# Designing an antibody Fv against an HTH merR-type domain-containing protein from Pseudomonadota

Target: MFSIGELAKQVEIKITTIRYYEQIGLIKEPMRSLGNQRRYNEAHIKQLRFAKHARELGFTLEAISSLMEMEATAKNDCGKIDQIAKQHLQHVKDKIVLLIKLQTELERMVSGCDNKCYVIESLSDHHLCTTEHKLTVLEDSKAR

Starting Fv, numbered sequentially along each chain: VH: QVQLQQSGPELEKPGASVKISCKASGYTFTSYNINWVKQSHGKSLEWIGLIAPIFTFSSYNQKFRGKATLTVDKSSSTAYMDLLSLTSEDSAVYFCARPGNLRRGKDYWGSGTPVTVSS VL: DIELTQSPAIMSASPGEKVTMTCSASSSVDDVHWYQQKSGTSPKRWIYDTSNLSSGVPGRFSGSGSGNSYSLTISSVEAEDDATYYCQQRENGPRTFGSGTKVEIK

In silico complex, binder last:
Amino acid sequence: MFSIGELAKQVEIKITTIRYYEQIGLIKEPMRSLGNQRRYNEAHIKQLRFAKHARELGFTLEAISSLMEMEATAKNDCGKIDQIAKQHLQHVKDKIVLLIKLQTELERMVSGCDNKCYVIESLSDHHLCTTEHKLTVLEDSKAR
Amino acid sequence: QVQLQQSGPELEKPGASVKISCKASGYTFTSYNINWVKQSHGKSLEWIGLIAPIFTFSSYNQKFRGKATLTVDKSSSTAYMDLLSLTSEDSAVYFCARPGNLRRGKDYWGSGTPVTVSS
Amino acid sequence: DIELTQSPAIMSASPGEKVTMTCSASSSVDDVHWYQQKSGTSPKRWIYDTSNLSSGVPGRFSGSGSGNSYSLTISSVEAEDDATYYCQQRENGPRTFGSGTKVEIK
Repeated sequence: MFSIGELAKQVEIKITTIRYYEQIGLIKEPMRSLGNQRRYNEAHIKQLRFAKHARELGFTLEAISSLMEMEATAKNDCGKIDQIAKQHLQHVKDKIVLLIKLQTELERMVSGCDNKCYVIESLSDHHLCTTEHKLTVLEDSKAR
Repeated sequence: QVQLQQSGPELEKPGASVKISCKASGYTFTSYNINWVKQSHGKSLEWIGLIAPIFTFSSYNQKFRGKATLTVDKSSSTAYMDLLSLTSEDSAVYFCARPGNLRRGKDYWGSGTPVTVSS
Repeated sequence: DIELTQSPAIMSASPGEKVTMTCSASSSVDDVHWYQQKSGTSPKRWIYDTSNLSSGVPGRFSGSGSGNSYSLTISSVEAEDDATYYCQQRENGPRTFGSGTKVEIK
């Protein structure tokens, strides 16, 4: 049995993130001590490591929730699980293409500016640059 | 307001096929898996499988592979189950169910679709 | 596949009585879930992860157990508790349900 601090250290996940996963039901609820403190066991470690690894691979929390539900039953469907991985790989490849385009636009902003404040002005007034670009890719990256 | 509306009762002959629908409303269809459960008269509940609309991916109880096929239509928020080569042993009530989140929240079940296979 | 054996298959109780039913797993599991099904209706998840009551479930219900042995207890039954109760596991292989315990309230 672990305290939340011990658990967070062992899985290298912030306490606030662990509490959030508990709140939304992504992981099992902890037991409570006589002093009403959260107590965690090996099942929580396993769930948190699964979630952490899937987040590192770029899956959304909705996708992770779906994968956790399937995990126990998917053992006999390994070929089909590979299809999910292939779909995700293609999604990642597509995002890389978008990030390369964003890199090119930022390089143009930096190289086309002799004014020290030009980058900030370009972000605040899109019409100062002749380059068209979307910042949606950055927002999606931050939301992950 | 989450609802799972299932298609109505089916009466079929042995060897036929049937397609049962489960129309979801009141939530984002791709955010949750749909499970299918069989309940034969005088018997317990049997899990058939699930389909994950987010991946368009299905996982089956081995007992039902070749018998049941799970599909979804995301544009209509509808899950389907096809039962093939019906026999009297397929006579049952078939439920679709959407869990809450993995651990908490209210799960939601359709009202069930009775399938009767006459001999 | 993990087989869940429920006992008793049928029981009768009068309002106010304490009832306990059991669910035995053929292999050790971390948690069992319980469903309530009233005649002519769909099942409802009643208890999840062994001991957590689903929203709206009366406090007279409790669940306990670990490993191979789990139980559902109603501390003081009421007429509305007349139903069949199924345990379920979701941890290894296909999800499986117990055969059910039918509770008849007199």

All structures and binding outcomes here are computed predictions, not measurements.

## VH L102P and VL R95F

Problem: What happens when both CDR3 loops take these swaps?

Solution: The candidate outperforms the start in silico and becomes the working design. VH P102 lies against target I24 and G25, where leucine met L26 and S65. VL F95 trades a salt bridge to target E69 for packing across E69, A72 and T73. This helical surface may welcome a ring, though neither swap is tested alone.

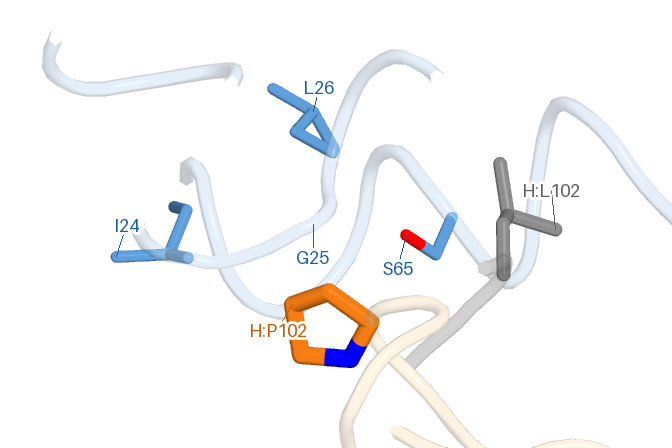
VH L102P near target I24, G25, L26 and S65, with the old side chain overlaid in gray, the new in orange and the target in blue. The close-ups each come from a single predicted structure, whose polar contacts are dashed; the discussion ignores those that don't recur across predictions.

## VH F57R and VL S54A

Problem: How do these CDR2 swaps fare?

Solution: In silico, the candidate underperforms badly, with no reliable placement on the target. VH F57 packed against target M70, Q83 and I84, while VL S54 had no stable contact. A long, charged arginine may fit that partly hydrophobic patch poorly.

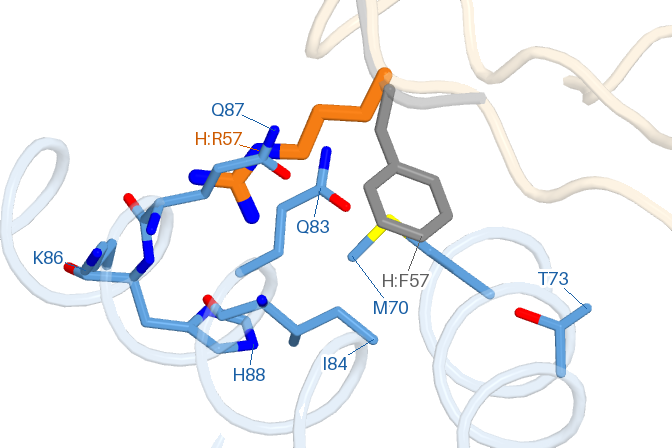
VH F57R overlaid on the earlier pose, near target M70, Q83 and I84.

## VH N33V and P102R

Problem: What follows from valine in CDR-H1 and arginine in CDR-H3?

Solution: This pair underperforms by a wide margin in silico. Valine still packs against target S66 and E69 but cannot make the hydrogen bonds of VH N33, and VH N35 also loses its bond to E69. VH R102 only grazes the target. Unpaired polar groups are a plausible cost.

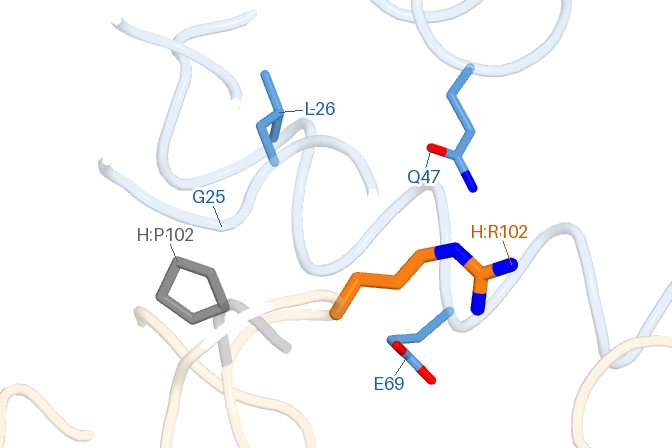
VH P102R near target G25, L26, Q47 and E69.

## VH I54L and R103N, VL Y48F and G93N

Problem: How does the Fv respond to swaps across three loops and the framework?

Solution: It underperforms in silico. VH R103 held target G25, L26 and K28, whereas asparagine finds no lasting partner, which may explain the decline. VH L54 packs on target A63 instead of F59, VL N93 bonds to T73 instead of A72, and VL F48 loses a faint touch on E29.

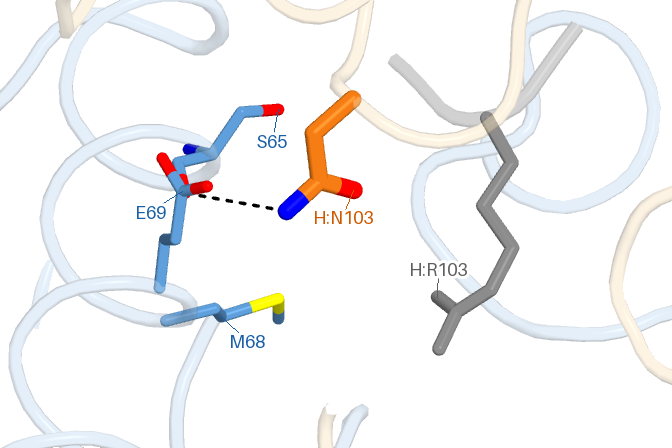
VH R103N, shown with target S65, M68 and E69.

## VH R104Q and VL F95N

Problem: What do two amide side chains do in the CDR3 loops?

Solution: The candidate roughly ties in silico, and the working design stays. VH Q104 gives up arginine's links to target Q23 and E29, and VL N95 merely brushes T73. The contacts do not explain why these losses cost so little.

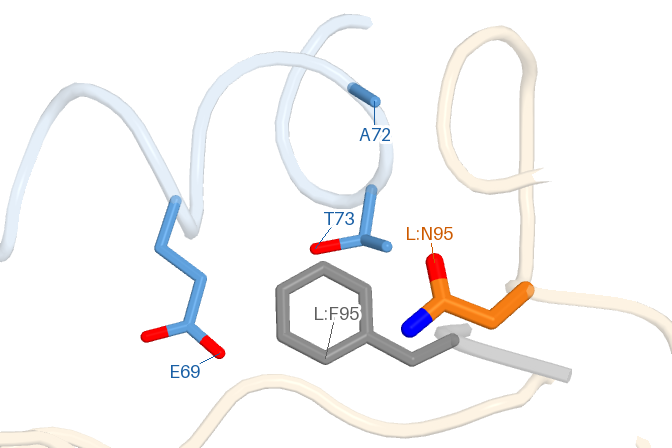
VL F95N near target E69, A72 and T73.

## VH P99G, R103S and K106Y, VL N52K

Problem: What comes of three CDR-H3 swaps and one in CDR-L2?

Solution: Together they outperform the working design in silico and are carried forward. The pose shifts: VH S103 keeps contact with target K28 and hydrogen-bonds to Q47, while VL K52 packs against E29. VH G99 and Y106 only skim target E69. Removing an arginine beside target K28 and adding a lysine near E29 may improve charge matching, but no swap is isolated.

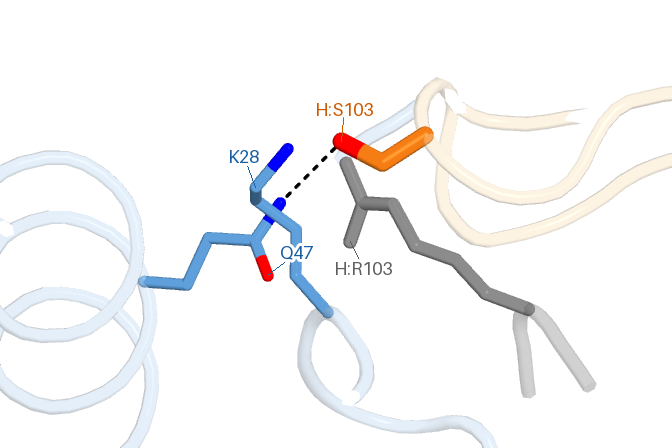
VH R103S near target K28 and Q47.

## VH N33R and R104L

Problem: What if CDR-H1 gains an arginine and CDR-H3 loses one?

Solution: The result underperforms in silico. VH R33 forms a salt bridge to target E69 and bonds to S65 and S66, but VH G100 loses its backbone bond to E69. VH L104 trades polar links to target E22, I27 and E29 for packing on G25 and K28. The larger residue at VH 33 may disturb the fit around target E69.

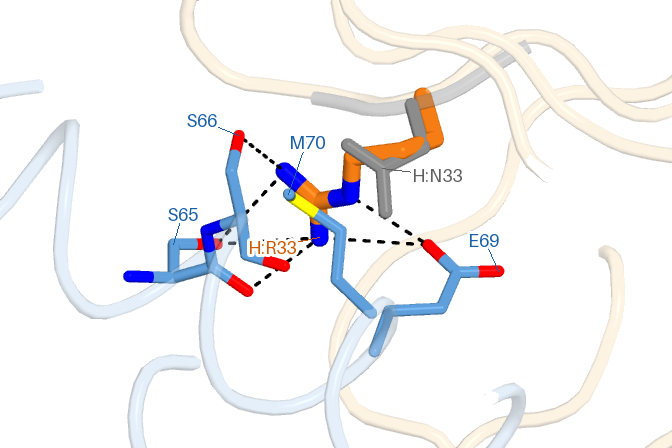
VH N33R near target S65, S66, E69 and M70.

## VL E91G and N92S

Problem: What is the effect of two smaller residues in CDR-L3?

Solution: In silico the candidate comes out about level, and it is not kept. Both positions make only glancing contact with target A72 before and after, so they probably contribute little.

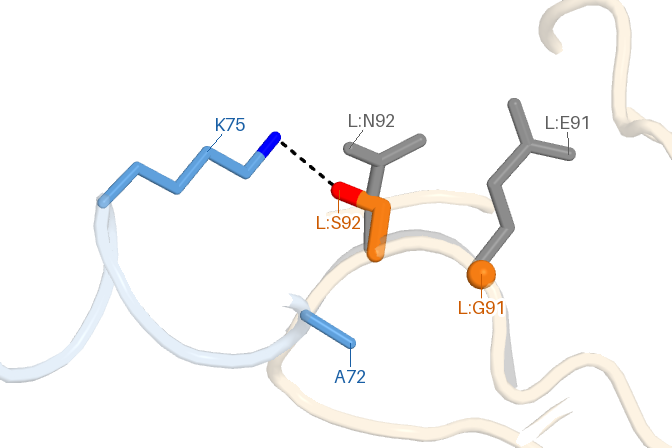
VL E91G and N92S near target A72 and K75.

## VH F55W and VL Y48F

Problem: How do these aromatic exchanges in CDR-H2 and the framework fare?

Solution: They underperform in silico. Tryptophan keeps target F59, A63 and L67 but loses M70 and I84, suggesting a poorer fit to this hydrophobic patch. VL F48 lacks the hydroxyl that bonded to target E29. Either change could be responsible.

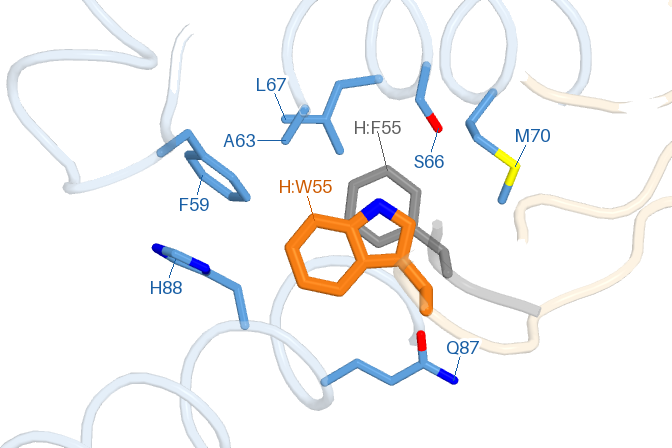
VH F55W near target F59, A63, L67 and M70.

## VH A52R, F57V and P102I, VL F95Y

Problem: What results from swapping CDR-H2 and both CDR3 loops together?

Solution: The candidate underperforms heavily in silico, and its pose is uncertain. All four original residues packed against the target stretch from M68 to I84. Arginine may not fit where the small VH A52 met target M70, although the other swaps could also contribute.

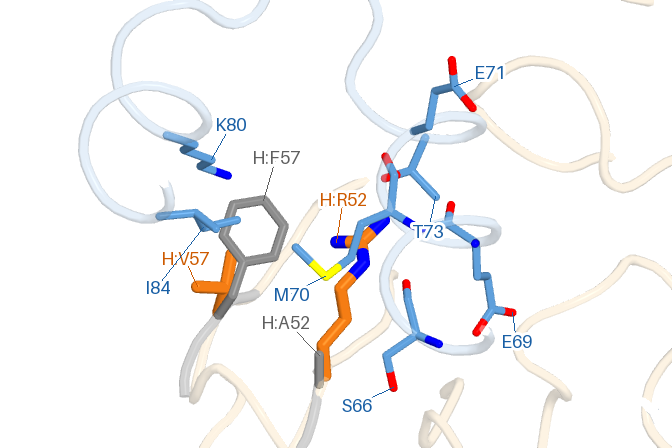
VH F57V and A52R overlaid on the earlier pose, near target M70, K80 and I84.

## VH N35L and N101T

Problem: What happens when CDR-H1 and CDR-H3 each give up an asparagine?

Solution: In silico, this version underperforms. Leucine cannot reproduce the hydrogen bond from VH N35 to target E69. The shorter threonine loses the bonds from VH N101 to target Q47 and the L26 backbone. Both sites appear to value an amide's reach and polarity.

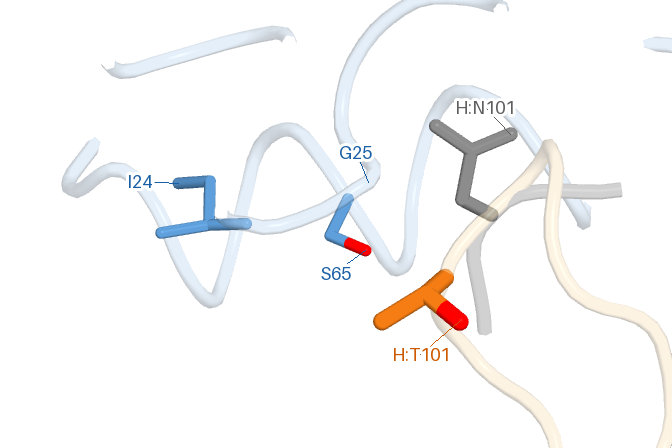
VH N101T near target I24, G25 and S65.

## VH F55I and G100P

Problem: How do isoleucine in CDR-H2 and proline in CDR-H3 perform?

Solution: They underperform sharply in silico. VH I55 still packs on target I84 but loses F59, A63, L67 and M70. Proline has no backbone NH, and the bond from VH G100 to target E69 disappears. Both the lost packing and a stiffer loop could matter.

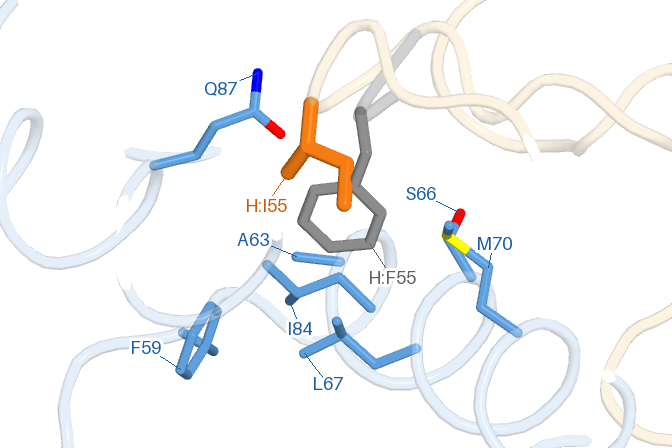
VH F55I near target F59, A63, L67, M70 and I84.

## VH N33F, S59D, G100F and R104T

Problem: What follows from swaps in all three VH loops?

Solution: The candidate underperforms by far in silico, leaving no trustworthy pose. VH N33 and G100 both bonded to target E69, and two rings may crowd that site. VH D59 puts a charge where serine bonded to target T73, and VH T104 cannot salt-bridge to E29.

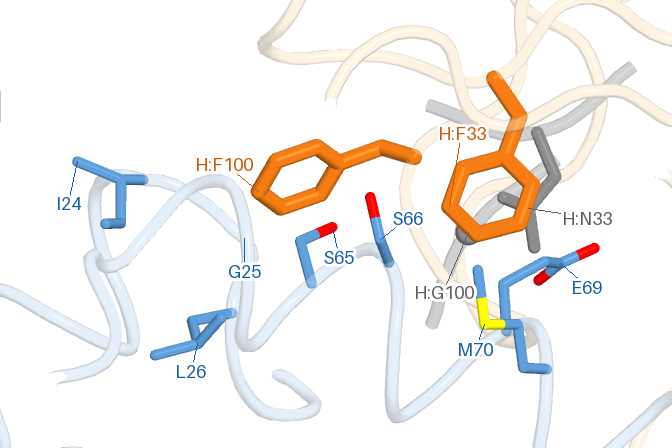
VH N33F and G100F near target S65, S66, E69 and M70.

## VH F57Q and R104L

Problem: What do glutamine in CDR-H2 and leucine in CDR-H3 bring?

Solution: This candidate outperforms the working design in silico and replaces it. VH Q57 leaves target M70 and K80 but keeps I84 and hydrogen-bonds to Q83, so a neutral amide seems to suit this partly polar edge. VH L104 packs on target G25, giving up the salt bridge to E29. Since VH R104L also accompanied N33R, that earlier decline more likely came from N33R.

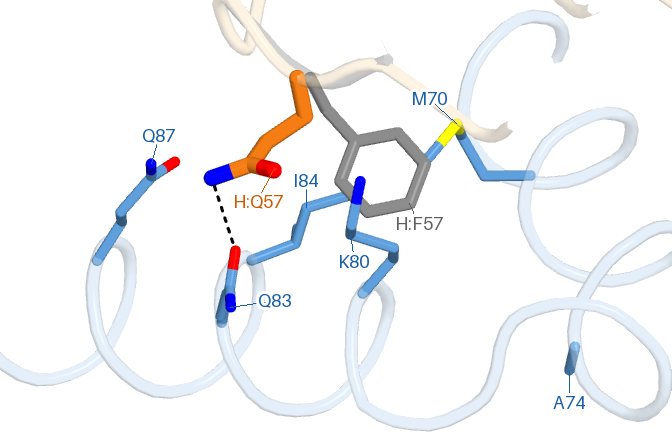
VH F57Q near target M70, K80, Q83 and I84.

## VH N33Y and F55R

Problem: How do tyrosine in CDR-H1 and arginine in CDR-H2 fare?

Solution: The pair underperforms severely in silico, without a dependable pose. Tyrosine may be too bulky where VH N33 bonded to target S66 and E69. Arginine brings charge to where VH F55 packed among target F59, A63, L67 and I84.

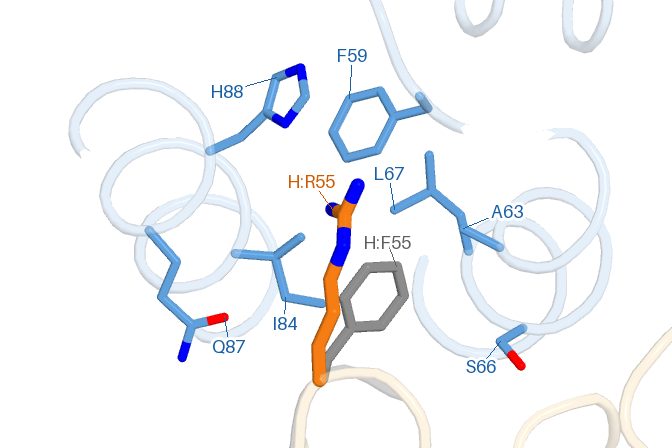
VH F55R overlaid on the earlier pose, near target F59, A63, L67 and I84.

## The resulting design

The best design carries VH F57Q, P99G, L102P, R103S, R104L and K106Y, with VL N52K and R95F. It far outperforms the start in silico, with a confidently predicted interface.

Final sequences: VH: QVQLQQSGPELEKPGASVKISCKASGYTFTSYNINWVKQSHGKSLEWIGLIAPIFTQSSYNQKFRGKATLTVDKSSSTAYMDLLSLTSEDSAVYFCARGGNPSLGYDYWGSGTPVTVSS VL: DIELTQSPAIMSASPGEKVTMTCSASSSVDDVHWYQQKSGTSPKRWIYDTSKLSSGVPGRFSGSGSGNSYSLTISSVEAEDDATYYCQQRENGPFTFGSGTKVEIK

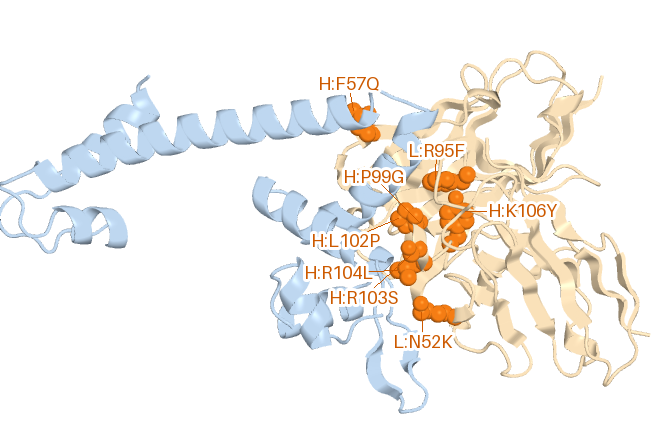
The final complex, with the target pale blue, the binder pale orange and changed side chains as orange spheres.

## What this target wants

The predictions favor compact hydrogen-bonding partners around target S66 and E69: VH N33, N35 and the backbone of G100. They favor phenylalanine at VH 55 against target F59, A63, L67 and I84, a small residue at VH 52 beside M70, and glutamine at VH 57 facing Q83.

In CDR-H3, VH N101 and S103 offer neutral polar groups to target Q47, while VH P102 packs on M68 and E69. VL Y48 offers a hydroxyl to target E29. VL F95 covers target E69, A72 and T73, although that position and VH 104 appear more tolerant.

Since swaps always came in groups, the cautions are inferences: avoid replacing VH N33, G100 or F55, removing the amides at VH 35 and 101, or putting arginine at VH 52 or 57.